Side-chain chemistry at a nanobody interface with a LAGLIDADG protein

A helical surface that mixes charged and nonpolar side chains poses a chemical problem: a binder must cover the nonpolar parts without stranding charges away from water or a partner. The site considered here, on a homing endonuclease LAGLIDADG domain-containing protein from Sulfurihydrogenibium, sets lysines and acidic residues among leucines, threonines and aromatic rings. The binder is a 115-residue nanobody, numbered sequentially rather than by an antibody scheme. Every structure and every effect on binding described here is predicted by computation, and none is measured.

Target sequence: MEEKQALLFYTAGLFDSGGKISFRKDQRSKTSIYLHITLKAKSQDALKPIKETFGGSLRKNRKKVYLTLTHKKARDFLKTIKDYTVSSREEIENALKLFEVKFSNQFEKERRKKVLKDVVKEFKNTKVKHGRSSVRKFVEG

Starting nanobody: QVQLQESGGGLVQPGGSLRLSCAASGSISSIPIMGWYRQPPGKQREWVATITSQGRTTYADSVKGRFAISRDNAKNTVYLQMNDLKPEDTAVYYCNAFQYGRDSWGQGTQVTVSS

Modelled complex:
């Protein structure tokens, strides 16, 4: 198996098993949200090849290691692994749709809020049961 | 889609060296995976080396220790330094970029190592 293909299938598998997608509030702007993803693993060695390919920040607590990607890097990561995922494709597609709507300059402000509300609902319906969604908190901002 | 153009191929004696260049039509700094492949006469295209946007390199066993892949983001160029060349390295060498789930390929450059 080609090295690139092995990495992409490995990364997508890890994402399917415990990757998280959220949209988070920029602390300096009440109307600005950004794409945030995490991958988790038991060891840093499991995440190192992914960080060495896509970048991002590693952190750990007592039990697990996390790789975090945000903004454009997170968007590019999701676009790259989407077709290698098994269970996460719909969630990824909806997150990418929300990213494009939020940053499109073709929509008027009011239309953007309306479209965001609809996309947030669709995204929520595709998330794994459990966890909080920070995306809902931005729709009315 | 990025366009790729290889250069630097040619005829070389066994034990010699060549450096291949792959010029990209746009910025390579955000392209997560770039690499070199080769197609020996009468055989299928095979992977040679990979370099990531973060600078991580990997190599096929047949070239490890003899070939070195590198990238120059300022010039939007990827290189393959090939040392201690052998007749079995004779092939058309192709540059590859993988971005957004899609491969881009160059036209290829011929490397011939004569015995």
């Amino acid at each position: 198996m080609e090295e690139k293909q092995a990495l992409l299938f490995y990364t997508a598998g890890l994402f399917d098993s415990g990757g998280k997608i959220s949209f988070r509030k920029d602390q300096r702007s009440k109307t600005s949200i950004y794409l945030h993803i995490t991958l988790k693993a038991k060891s840093q060695d499991a995440l190192k090849p992914i960080k060495e390919t896509f970048g991002g920040s590693l952190r750990k607590n007592r039990k697990k290691v996390y790789l975090t990607l945000t903004h454009k890097k997170a968007r590019d990561f999701l676009k790259t692994i989407k077709d290698y995922t098994v269970s996460s494709r719909e969630e990824i597609e909806n997150a990418l749709k929300l990213f494009e709507v939020k940053f499109s300059n073709q929509f008027e402000k009011e239309r953007r809020k309306k479209v965001l509300k609809d996309v947030v609902k669709e995204f929520k319906n595709t998330k794994v049961k459990h966890g909080r969604s920070s995306v809902r908190k931005f729709v009315e901002g | 889609q990025v366009q790729l153009q290889e250069s630097g191929g040619g005829l070389v004696q066994p034990g010699g060296s060549l450096r291949l260049s792959c010029a990209a039509s746009g910025s390579i700094s955000s392209i997560p995976i770039m690499g070199w492949y080769r197609q020996p006469p009468g055989k299928q295209r095979e992977w040679v080396a990979t370099i990531t946007s973060q600078g991580r390199t990997t190599y096929a066993d047949s070239v490890k220790g003899r070939f070195a892949i590198s990238r120059d983001n300022a010039k939007n160029t990827v290189y393959l330094q090939m040392n201690d060349l052998k007749p079995e390295d004779t092939a058309v060498y192709y540059c590859n970029a993988f971005q957004y789930g899609r491969d881009s390929w160059g036209q290829g450059t011929q490397v011939t190592v004569s015995s």

In the starting model, the binder's CDR2 lies along target residues Glu52 to Gly55, with Pro32 and Ile33 of CDR1 alongside. Framework residues Tyr37 and Trp47 meet the target's Glu2, and CDR3 spans the target's helices from Lys4 to Tyr84. Each variant is made from the running best, initially this design, and compared with it. Edited residues always belong to the binder.

1. Changing Gly101 to Thr in CDR3 makes the modelled interface deteriorate sharply. The glycine only grazes the target's Lys79 and Thr80, and the variant cannot be placed with confidence. A branched side chain may not fit here, or the loop may need glycine's backbone freedom.

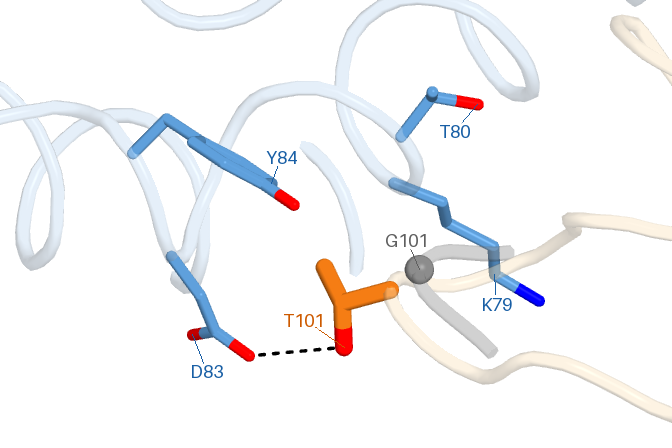
Gly101 to Thr near the target's Lys79, Thr80, Asp83 and Tyr84, with the old side chain in gray, the new in orange and target residues in blue. Dashes in these pictures mark polar contacts in a single prediction; the text follows the consensus of the predictions, so the two can differ.

2. With Phe98 to Pro, also in CDR3, the modelled interface deteriorates severely. The phenyl ring rests against the target's Lys4, Leu8, Thr80 and Tyr84, whereas the proline variant has no reliable docked arrangement. Proline offers far less nonpolar surface and constrains the backbone, and either could be responsible.

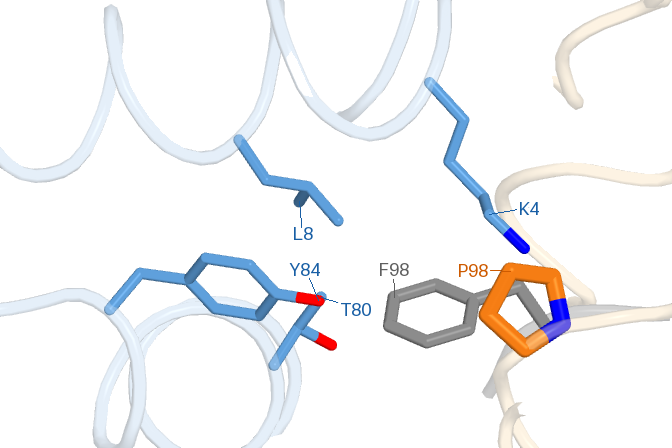
Phe98 to Pro, laid onto the earlier design's pose, with the target's Lys4, Leu8, Thr80 and Tyr84.

3. Asn96 to Lys and Phe98 to Leu are made together in CDR3, and the modelled interface deteriorates greatly. Asn96 lightly touches the target's Lys4, so lysine could bring repulsion, while leucine may fill the ring's place poorly. The variant's position on the target is uncertain, and the two effects cannot be separated.

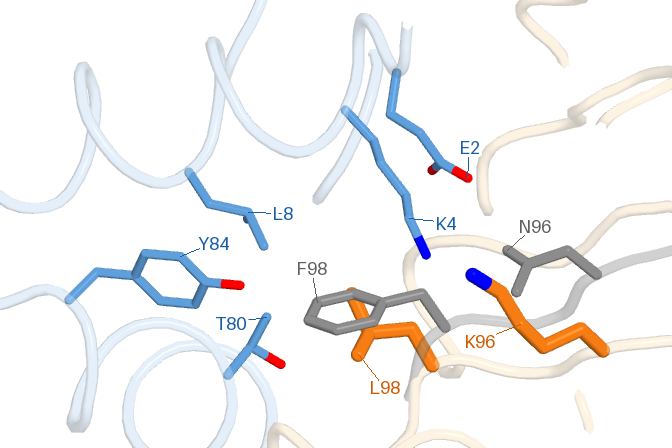
Asn96 to Lys and Phe98 to Leu, with the target's Glu2, Lys4, Leu8, Thr80 and Tyr84.

4. Ser53 to Gly, in CDR2, leaves the modelled interface essentially unchanged. The serine's hydrogen bond to the backbone of target Thr53 disappears. Neighbouring binder residue Gln54 gains a backbone-to-backbone hydrogen bond with target Glu52 but loses its packing against Thr53 and Phe54. These changes may roughly cancel, and the starting design remains the running best.

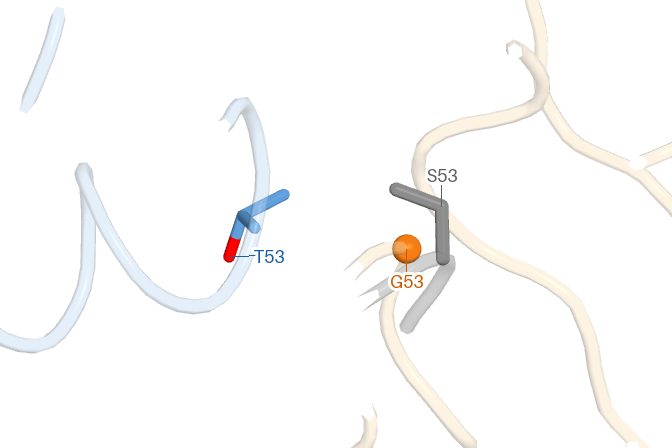
Ser53 to Gly beside the target's Thr53.

5. Replacing Tyr100 with Asp in CDR3 improves the modelled interface greatly. The tyrosine lies against the target's Asp76 and Lys79; aspartate keeps the Lys79 contact but brings a like charge close to Asp76. Attraction to the lysine may outweigh that repulsion, although these contacts alone do not explain so large a gain. This variant becomes the running best.

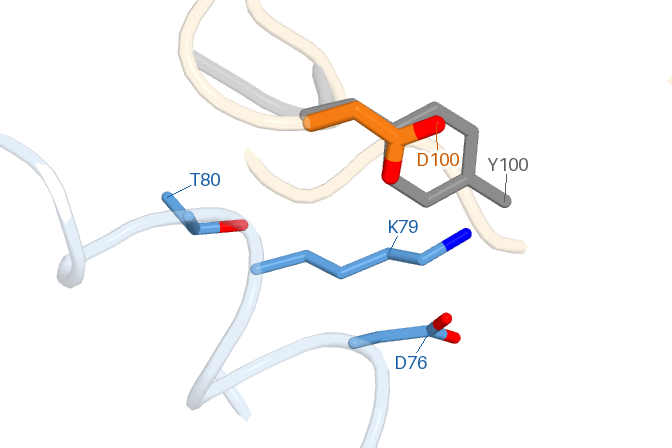
Tyr100 to Asp, with the target's Asp76, Lys79 and Thr80.

6. When Ser30 to Phe in CDR1 accompanies Asp103 to Glu in CDR3, the modelled interface deteriorates markedly. The serine only brushes target Asp76, while phenylalanine lies against both it and Lys72. Glu103 retains the salt bridge to target Lys4 and reaches Met1, but binder Thr58 loses its hydrogen bond and packing with target Glu3. The larger side chains may shift the binder, though neither can be blamed individually.

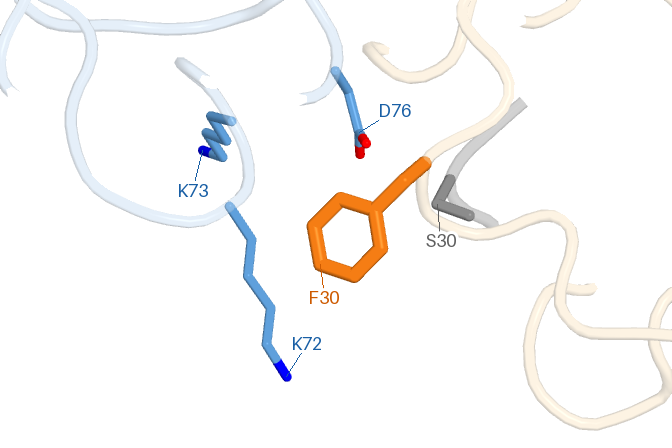
Ser30 to Phe, with the target's Lys72, Lys73 and Asp76.

7. Gln54 to Tyr in CDR2 is paired with Arg102 to Lys in CDR3, and the modelled interface improves. Tyrosine keeps the glutamine's contacts with target Glu52 through Gly55, adding a hydrogen bond to Lys73 and a backbone-to-backbone one with Glu52. Elsewhere, binder Ile33 reaches target Leu8 and binder Arg56 reaches Pro49, while binder Thr58 loses its hydrogen bond to Glu3. Position 102 makes no persistent target contact with either side chain, so tyrosine is the likelier cause, though it is not isolated here. Both edits are carried forward.

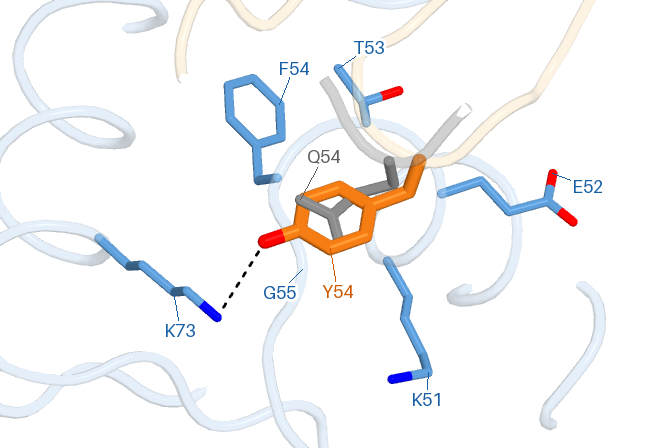
Gln54 to Tyr beside target residues Lys51 to Gly55 and Lys73.

8. The modelled interface deteriorates with Thr50 to Ser in CDR2. Threonine's marginal contact with target Glu3 vanishes, and binder Ile33 no longer meets target Leu8. The missing methyl group may normally support neighbouring binder side chains, which would give it an indirect role.

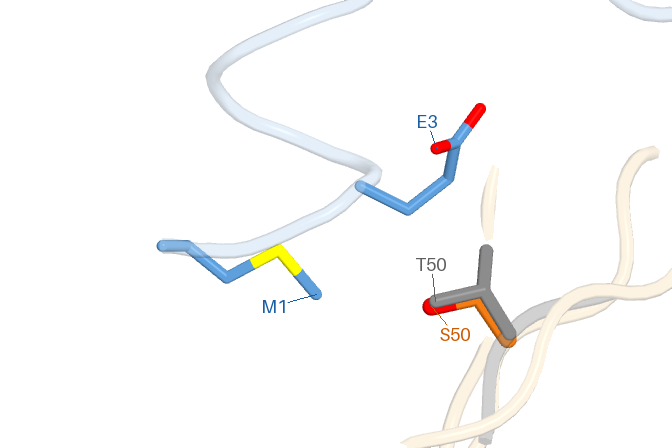
Thr50 to Ser near the target's Met1 and Glu3.

9. Ser53 to Gly is made again, now on the current running best, and the modelled interface improves. The hydrogen bond to the backbone of target Thr53 again gives way to faint contacts with Glu52 and Thr53, but this time the neighbour at binder position 54, now tyrosine, keeps its packing. Glycine may let the loop seat that ring more comfortably, although no new contact accounts for the gain. The edit joins the running best.

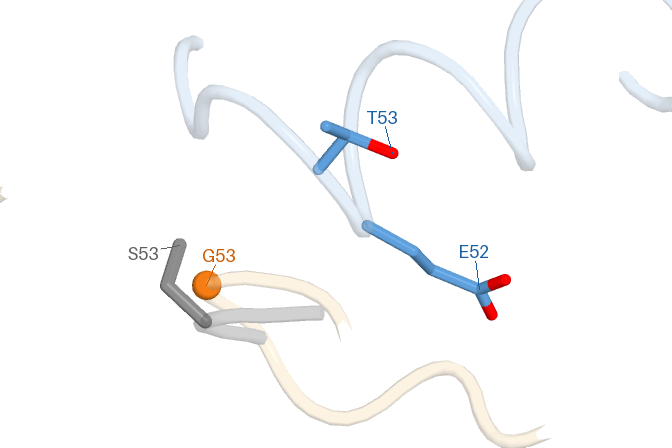
Ser53 to Gly beside the target's Glu52 and Thr53.

10. Thr52 to Ser, in CDR2, causes the modelled interface to deteriorate steeply. Threonine hydrogen-bonds to the backbone of target Glu52 and sits against Thr53. Serine still touches Thr53 but moves its hydrogen bond to that residue, and binder Ile33 loses target Leu8. Threonine's branch plausibly orients the hydroxyl and steadies the surrounding packing.

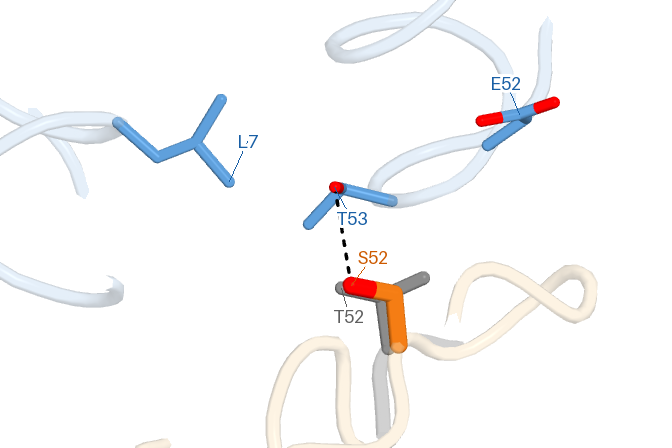
Thr52 to Ser, with the target's Leu7, Glu52 and Thr53.

11. On changing Ile33 to Met in CDR1, the modelled interface deteriorates. Isoleucine touches the target's Lys4, Leu8 and Thr53, and methionine lets go of Thr53. Both are nonpolar, which suggests that the compact, branched shape spans these residues better than a flexible chain.

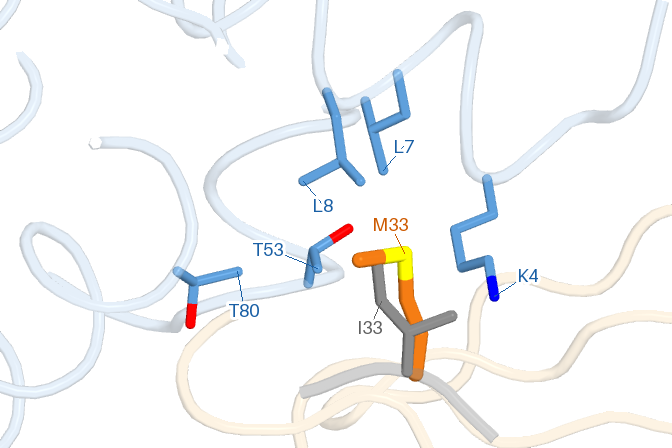
Ile33 to Met among the target's Lys4, Leu7, Leu8, Thr53 and Thr80.

12. Tyr54 to Ser in CDR2 makes the modelled interface deteriorate severely. The tyrosine covers target Glu52 through Gly55 and hydrogen-bonds to Lys73, whereas the serine variant finds no dependable placement. Serine keeps a hydroxyl but presumably lacks the reach and surface to use it in the same way.

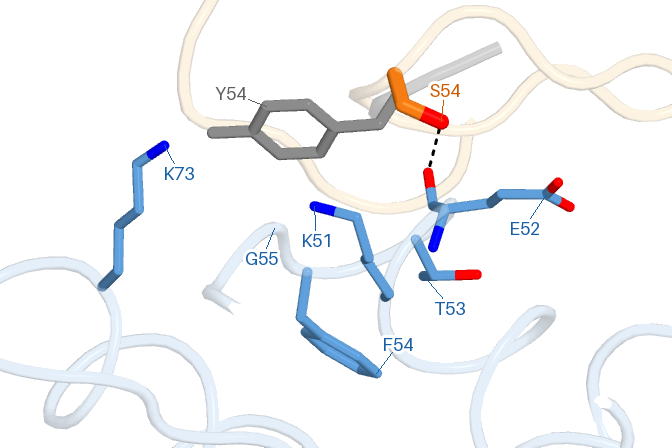
Tyr54 to Ser beside target residues Lys51 to Gly55 and Lys73.

13. With Tyr54 to Leu, the modelled interface deteriorates by a clear margin. Leucine preserves the backbone hydrogen bond and packing with target Glu52, but gives up Thr53, Phe54, Gly55 and Lys73. Nonpolar bulk appears to be only a partial substitute for a flat ring with a polar tip.

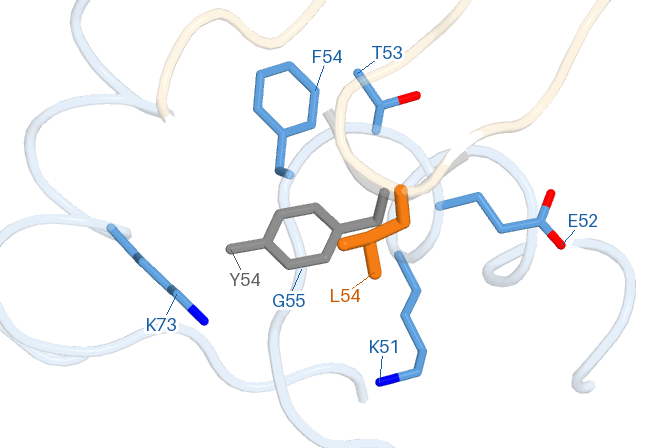
Tyr54 to Leu beside target residues Lys51 to Gly55 and Lys73.

14. A large deterioration of the modelled interface follows Tyr54 to Glu. The backbone hydrogen bond survives, as does packing with target Glu52 and Gly55, but Thr53, Phe54 and Lys73 are lost, and binder Arg56 leaves target Pro49. The carboxylate forms no salt bridge with Lys73, and its charge may be unwelcome beside Glu52.

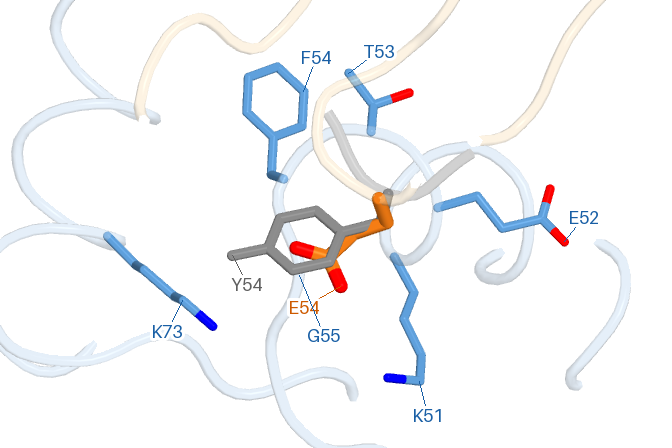
Tyr54 to Glu beside target residues Lys51 to Gly55 and Lys73.

15. For Tyr54 to Asn, the modelled interface deteriorates heavily. No trustworthy arrangement emerges to replace the tyrosine's contacts. Since the longer glutamine spans target Glu52 to Gly55 in the starting design, insufficient reach is a likelier explanation than polarity alone.

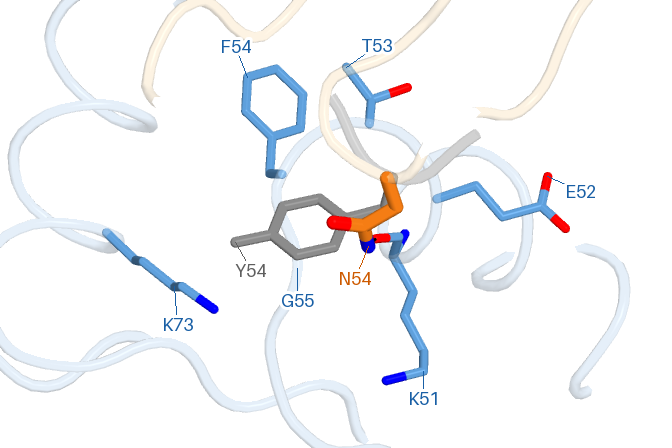
Tyr54 to Asn beside target residues Lys51 to Gly55 and Lys73.

16. Combining Gly53 to Ser with Tyr54 to Leu, the next variant shows a strong deterioration of the modelled interface. Serine recovers its hydrogen bond to the backbone of target Thr53, while leucine again holds only Glu52. The loss exceeds that from leucine alone, suggesting that glycine is preferable here despite the extra bond.

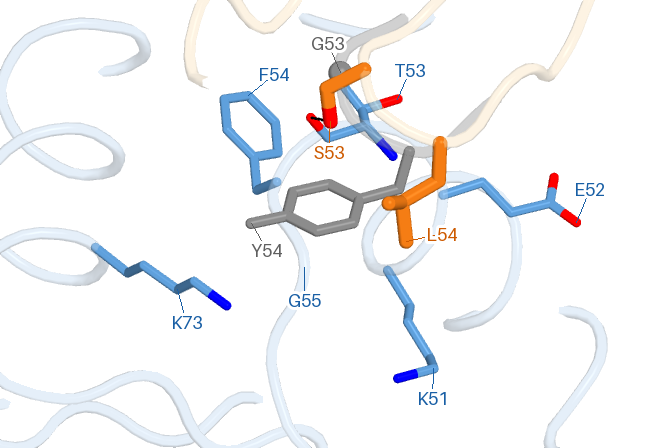
Gly53 to Ser and Tyr54 to Leu beside target residues Lys51 to Gly55 and Lys73.

17. Gly53 to Ser in CDR2 is combined with Asp100 to Phe in CDR3, and the modelled interface deteriorates sharply. Serine again bonds to the backbone of target Thr53. Phenylalanine lies against target Asp76 and Lys79, removing the like-charge pairing but also the salt bridge that Asp100 by now makes with Lys79. Binder Arg56 loses its salt bridge to target Glu3 as well. Both edits may contribute, since variants 5 and 9 favor the residues they replace.

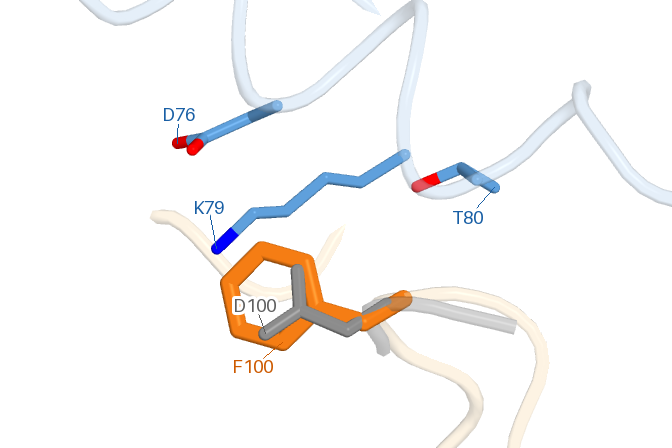
Asp100 to Phe, with the target's Asp76, Lys79 and Thr80.

The best design overall is variant 9, which carries Ser53 to Gly, Gln54 to Tyr, Tyr100 to Asp and Arg102 to Lys. Its interface is confidently modelled and greatly improved over the start.

Final nanobody: QVQLQESGGGLVQPGGSLRLSCAASGSISSIPIMGWYRQPPGKQREWVATITGYGRTTYADSVKGRFAISRDNAKNTVYLQMNDLKPEDTAVYYCNAFQDGKDSWGQGTQVTVSS

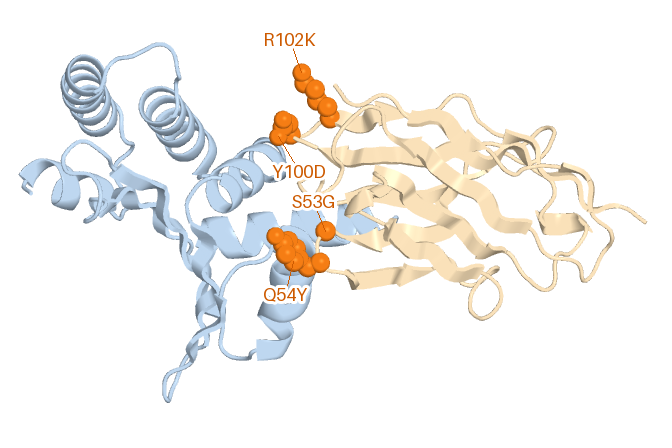
The final complex, with the target in pale blue, the binder in pale orange and side chains that differ from the start as orange spheres.

The predictions favor a binder whose CDR2 closely follows target Glu52 to Gly55, with threonine at 52, glycine at 53 and a tyrosine at 54 that reaches target Lys73. They favor branched Ile33 against target Lys4, Leu8 and Thr53, threonine at binder position 50, and retaining Phe98 against target Leu8, Thr80 and Tyr84. In CDR3 they prefer aspartate to an aromatic ring at 100, facing target Lys79, and glycine at 101. Binder Asn96 and Asp103 engage target Lys4, while Tyr37, Trp47 and Arg56 meet the target's acidic Glu2, Glu3 and Glu52, although none of these binder positions is varied alone. The predictions argue against trimming either CDR2 threonine to serine, putting a short or acidic side chain at 54, introducing proline at 98 or threonine at 101, and enlarging positions 30 and 103 together.